# Substitutions in a minibinder against YopX

The target is the YopX protein.

Target sequence: MEKKKRRVKVITKKWIQPQGSGGKFIDFEFEGMFHCWGNEAVEAGESGFGNFTIGIVEDQDGQIHTINPNHIKFIN

Starting binder sequence: SKAERATVKKALKMIKQLRDYIKKNGKDPKALKNAKKLLENAANFIYKAPALSSAKKDYYGLQALAIVEAFEASQ

This is the structural model for those sequences.
């Protein structure tokens, strides 16, 4: 049985701190392989806890990322 | 975990401080610059926190960013 992972592009923001700076958000994209959906509990302050779906995505270096679904685009 | 809960508590406090600053000082001509500095402080804490997953870093960090972006758009 073939278990082919779907290709995705992750389109998000990344926090960087160039040398000697306070930091900034930049636009950030990478392509990867989508493994599966997951779930995470988050604390929303006075509203208590919630759960949200995450995508488990492997980048081209083999590193696993947990990505919010609205930052995932399935490609070709 | 206890480390994650402490990290989350501080992240939420920094986000609240950012909201409160803008609410109190939104008509100050320096408010946007100051709000951007508060955002830098929050993001540096959140994105360097070893106890947070990538998804949680984005959950709190992008929330802080959205607050400042909305304030900037209102100027």
């Amino acid at each position: 049985m073939e278990k082919k992972k779907r290709r995705v592009k992750v389109i998000t923001k990344k926090w960087i701190q160039p040398q000697g700076s306070g930091g900034k958000f930049i636009d950030f994209e990478f392509e990867g392989m989508f493994h599966c959906w997951g779930n995470e509990a988050v604390e929303a302050g006075e509203s208590g806890f919630g759960n949200f779906t995450i995508g488990i995505v492997e980048d081209q270096d083999g590193q696993i990322h947990t990505i919010n679904p609205n930052h995932i685009k399935f490609i070709n | 975990s206890k480390a994650e809960r402490a990290t989350v508590k501080k992240a939420l406090k920094m986000i609240k401080q950012l909201r409160d600053y803008i609410k109190k000082n939104g008509k100050d001509p320096k408010a946007l610059k100051n709000a951007k500095k508060l955002l830098e402080n929050a993001a540096n804490f959140i994105y360097k926190a070893p106890a947070l997953s990538s998804a949680k870093k984005d959950y709190y960090g992008l929330q802080a960013l959205a607050i400042v972006e909305a304030f900037e758009a209102s100027q």

Every structure and outcome here is a computed prediction, with no affinity measurement behind it.

## E40R

Binder Glu40, in helix 2, rests against target Trp15 and Gly22. If I may ask, does E40R reduce the binder's hold?

Prediction: No, the hold is about the same. Arg40 touches the same residues, suggesting that a long side chain serves here with either charge. The starting sequence remains the working design.

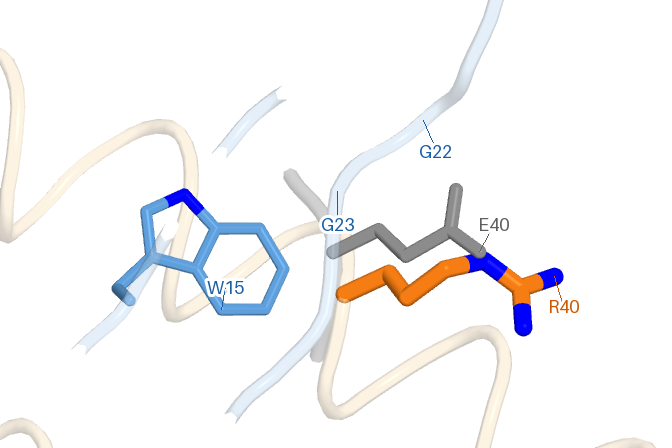
E40R beside target Trp15, Gly22 and Gly23, with the old side chain gray, the new one orange and target residues blue. Each close-up shows one of several predicted models, with close polar atoms joined by dashes; the text goes by what most predictions agree on, which may be fewer bonds.

## L62F

Binder Leu62, in helix 3, lies against target Lys13 and Phe25. Does L62F make a stronger binder than the working design, or a weaker one?

Prediction: A stronger binder. Phe62 keeps both contacts and reaches target His71, probably because its broad ring covers more of this surface. L62F is carried forward.

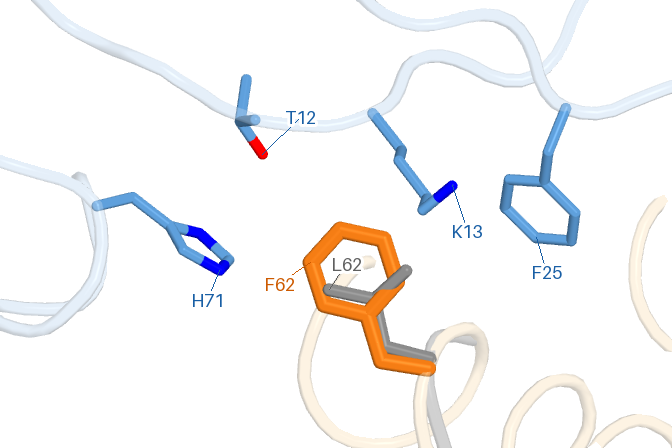
L62F with target Lys13, Phe25 and His71.

## E40R alongside Phe62

Binder Glu40 still meets target Trp15 and Gly22. How does E40R compare with the working design now that Phe62 is present?

Prediction: It probably matches it. Arginine again keeps the same partners, and the substitution is not adopted.

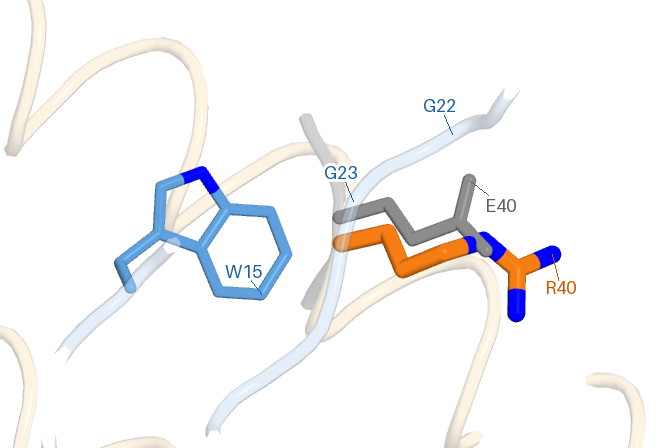
E40R near target Trp15, Gly22 and Gly23.

## L39S and G61I

Binder Leu39 in helix 2 and Gly61 in helix 3 each graze target Phe25. Do L39S and G61I weaken binding?

Prediction: Yes, greatly. Ser39 has no lasting target contact. Ile61 presses against target Trp15 and Phe25, while binder Ala43 and Tyr47 lose Phe25. The added bulk may displace that ring, though losing leucine could also matter. Neither is kept.

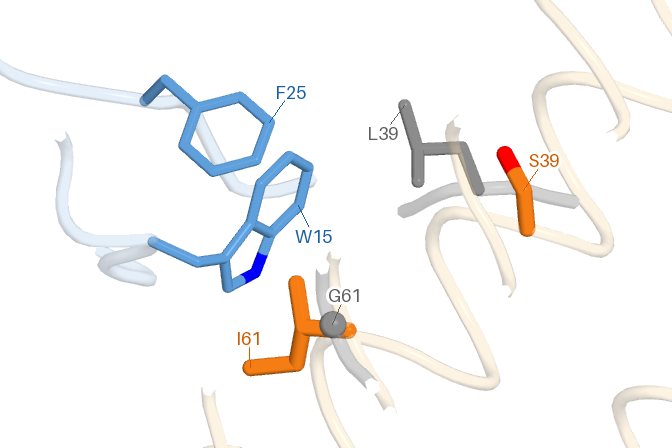
G61I and L39S with target Trp15 and Phe25.

## E40R and S54P

Binder Glu40 lies on target Trp15 and Gly22, and Ser54, at the start of helix 3, brushes target Thr66. Where does the design with E40R and S54P land relative to the working design?

Prediction: Far above it. Both positions keep their contacts, and binder Lys56 gains target Phe52, though binder Ala55 loses some contact with target Thr66. Since E40R alone changes little, the gain probably comes from proline or the pairing. Proline often suits a helix's first turn and may steady this one. Both are carried forward.

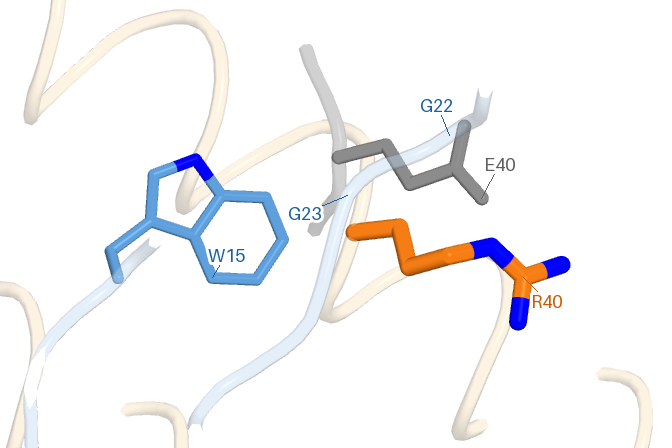
E40R with target Trp15, Gly22 and Gly23.

## E4V and L12K

Binder Glu4 and Leu12, in helix 1, have no consistent target contact in the working design. What is your verdict on E4V with L12K: a help, a hindrance, or neither?

Prediction: A help. Val4 stays clear of the target, and Lys12 only skims target Glu43. The pair makes the binder more positive, which might suit the nearby acidic residues, but the contacts leave the gain largely unexplained. Both join the working design.

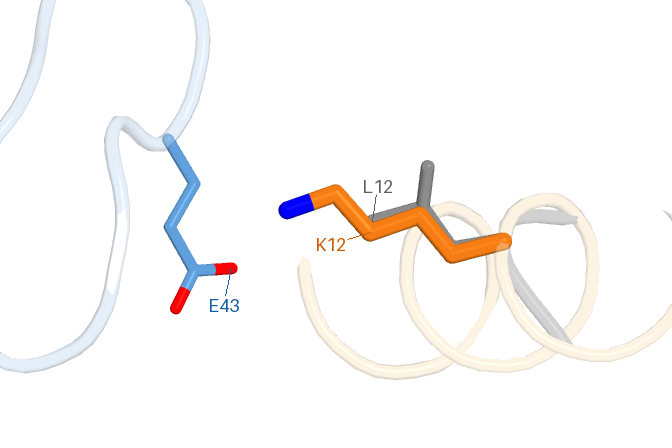
L12K beside target Glu43.

## N44R and Y59D

Binder Asn44, in helix 2, hydrogen-bonds to target Gln17 and the Gly22 backbone. Binder Tyr59, in helix 3, covers target Val42 and Phe52. Might N44R with Y59D loosen the hold?

Prediction: Yes, the hold is much reduced. Arg44 touches Gln17 but makes neither hydrogen bond, and Asp59 hardly reaches Phe52. Either the lost polar fit or a small charged group replacing a ring on a hydrophobic patch could be responsible. Both are dropped.

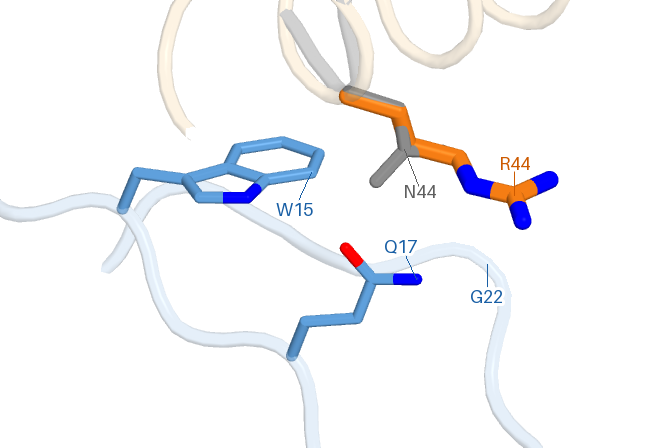
N44R with target Trp15, Gln17 and Gly22, the old binder overlaid on the new pose.

## G61T

Binder Gly61 makes only faint contact with target Phe25. Is the G61T design stronger or weaker than the working design?

Prediction: Much weaker. Thr61 meets Phe25, but binder Ala43, Tyr47 and Phe62 all lose that ring. This lone substitution suggests that glycine leaves room for Phe25 to settle among the other residues, which also fits the isoleucine result. Gly61 stays.

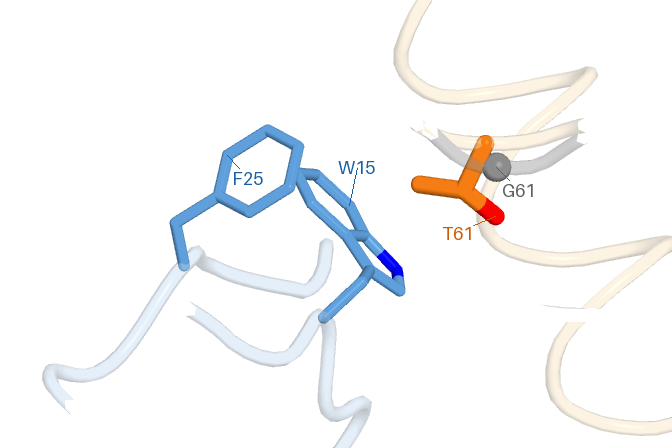
G61T with target Trp15 and Phe25.

## A43G and Y47E

Binder Ala43 and Tyr47, a turn apart in helix 2, both contact target Trp15 and Phe25. How do A43G and Y47E fare against the working design?

Prediction: They probably underperform it by a wide margin. No reliable bound arrangement emerges, so new contacts cannot be assigned. Glycine removes a methyl group and can destabilize a helix, while glutamate puts charge beside aromatic rings; either could hurt. Neither is retained.

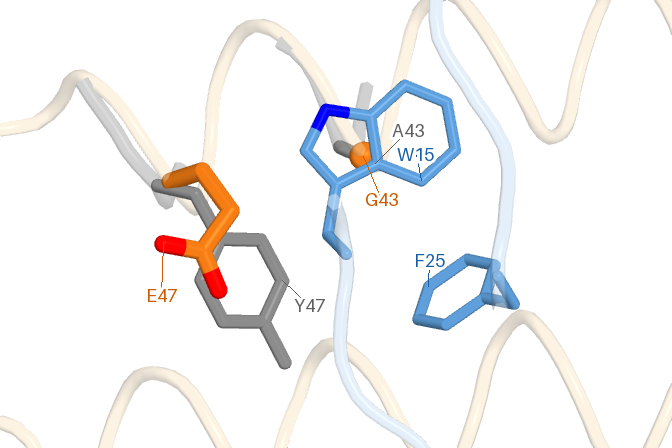
Y47E and A43G with target Trp15 and Phe25.

## K12Y and L39W

Binder Lys12 lightly touches target Glu43, as binder Leu39 does target Phe25. Do K12Y and L39W weaken binding?

Prediction: Yes, they do. Tyr12 finds no steady partner. Trp39 reaches target Trp15 and Phe25, but binder Arg40 loses Trp15 and binder Ala43 loses Phe25. The large ring may crowd its neighbors, although removing lysine's charge could contribute. The working design stands.

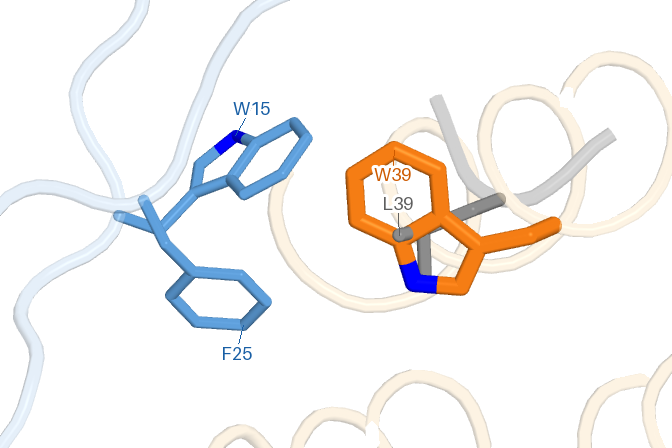
L39W with target Trp15 and Phe25.

## A43I and K48E

Binder Ala43 sits against target Trp15 and Phe25, while Lys48, further along helix 2, just reaches target Gln17. Where do A43I and K48E place the design?

Prediction: Far below the working design. Ile43 keeps both rings and Glu48 hydrogen-bonds to Gln17, yet binder Arg40 loses target Trp15 and Gly22, and binder Asn44 loses its bond to Gly22. Branched isoleucine may push the helix away from that loop, but the charge reversal is also a possible cause. Both are discarded.

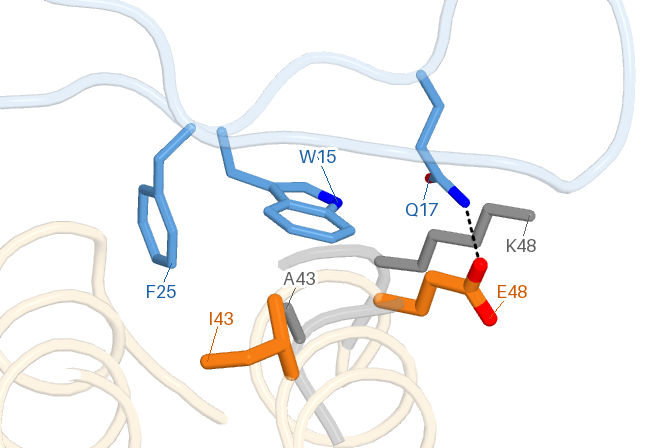
A43I and K48E with target Trp15, Gln17 and Phe25.

## D58Y and F62Q

In helix 3, binder Asp58 grazes target Thr66, and Phe62 spans target Lys13, Phe25 and His71. Would you call D58Y with F62Q a help, a hindrance, or neither?

Prediction: A major hindrance. Tyr58 hydrogen-bonds to target Thr12 and the Asn68 backbone and lies along Thr66, Ile67 and Asn68. Gln62 bonds to the target's Lys13 backbone but gives up phenylalanine's packing. The new contacts may fail to repay that loss, though the two effects are not separated. Neither is adopted.

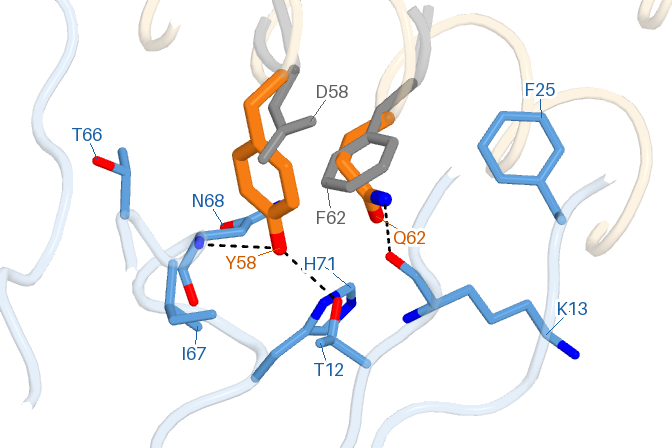
F62Q and D58Y with target Thr12, Lys13, Phe25, Thr66, Asn68 and His71.

## K48E and A55E

Binder Lys48 brushes target Gln17, and Ala55, in helix 3, nestles against target Glu40, Phe52 and Ile54. May I ask whether K48E with A55E reduces the hold?

Prediction: Yes, sharply. Glu48 hydrogen-bonds to Gln17 and Glu55 to target Thr66, but Glu55 loses Ile54 and sits close to target Glu40. Repulsion between those acids is a plausible cause, although K48E now features in both of two poor designs and may share the blame. Neither is kept.

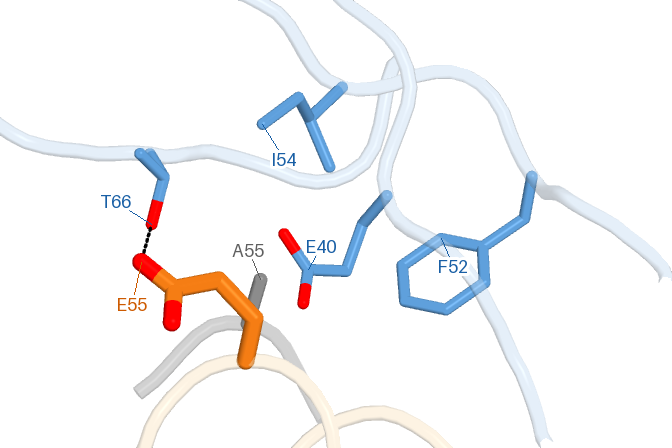
A55E with target Glu40, Phe52, Ile54 and Thr66.

## A43L

The methyl group of binder Ala43 meets target Trp15 and Phe25. Which describes the A43L design better, stronger or weaker than the working design?

Prediction: Weaker. Leu43 touches both rings, but binder Arg40 leaves target Trp15 and Gly22 and bonds to the Gly23 backbone instead. As with isoleucine, extra bulk seems to disturb the neighboring fit. Ala43 stays.

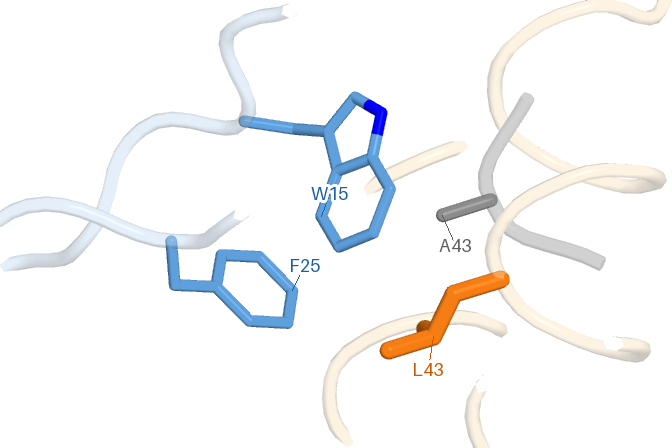
A43L with target Trp15 and Phe25.

## Y47F and Y59Q

Binder Tyr47 rests on target Trp15 and Phe25, and binder Tyr59 on target Val42 and Phe52. How would you rate Y47F with Y59Q against the working design?

Prediction: It probably falls far short, and its placement on the target is uncertain. Phe47 preserves a ring whereas Gln59 removes one, so position 59 is the likelier cause, in keeping with the Y59D design. A role for Tyr47's hydroxyl cannot be excluded. Both tyrosines stay.

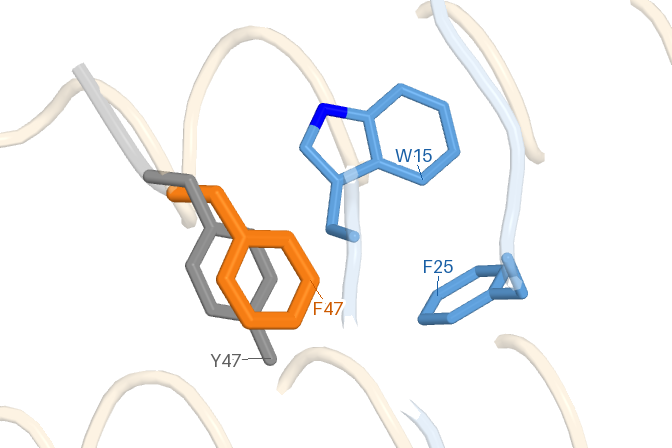
Y47F with target Trp15 and Phe25.

## S53K and G61Y

Binder Ser53, in the loop before helix 3, hydrogen-bonds to target Glu40, and binder Gly61 lies at the edge of target Phe25. Do S53K and G61Y weaken binding?

Prediction: Yes, severely, and no dependable model of the complex results. Tyrosine probably overfills the space at position 61, as smaller side chains appear to, and lysine may also forfeit serine's hydrogen bond. Neither is carried forward.

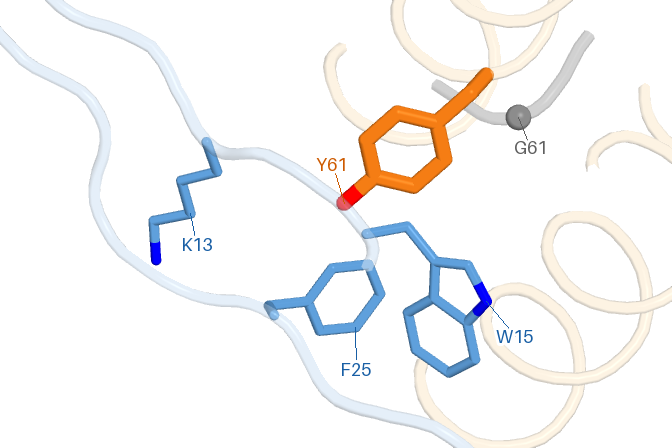
G61Y with target Lys13, Trp15 and Phe25.

## What the predictions favor for YopX

The best design carries E4V, L12K, E40R, S54P and L62F. It is predicted to bind far better than the start, with a confidently modelled interface.

Final binder sequence: SKAVRATVKKAKKMIKQLRDYIKKNGKDPKALKNAKKLLRNAANFIYKAPALSPAKKDYYGFQALAIVEAFEASQ

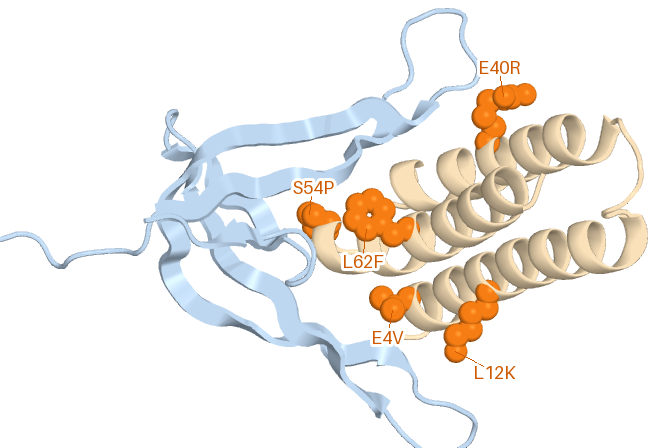
The final complex, with the target pale blue, the binder pale orange and side chains that differ from the start as orange spheres.

The predictions favor a close fit around target Trp15 and Phe25. Binder Ala43 and Tyr47 contact both rings, Phe62 and Leu65 cover target Phe25 and Lys13, and Gly61 appears to leave necessary room. Phenylalanine over leucine at 62, glycine over threonine at 61 and alanine over leucine at 43 each have support from a single substitution. Binder position 40 accepts either glutamate or arginine.

At a second patch, around target Val42, Phe52 and Ile54, the models favor small Ala55 and aromatic Tyr59, with Pro54 starting the helix, though this evidence comes from paired substitutions. Polar contacts complete the interface: binder Asn44 with target Gln17 and Gly22, binder Ser53 with target Glu40, binder Lys56 with the target's Ala41 backbone, and binder Glu69 with target Lys13 through a salt bridge.

The predictions argue against added bulk at binder positions 43 and 61 and, more tentatively, against an acid facing target Glu40 or polar replacements for the interface rings. New contacts tend to bring no predicted benefit when they displace the packing already there.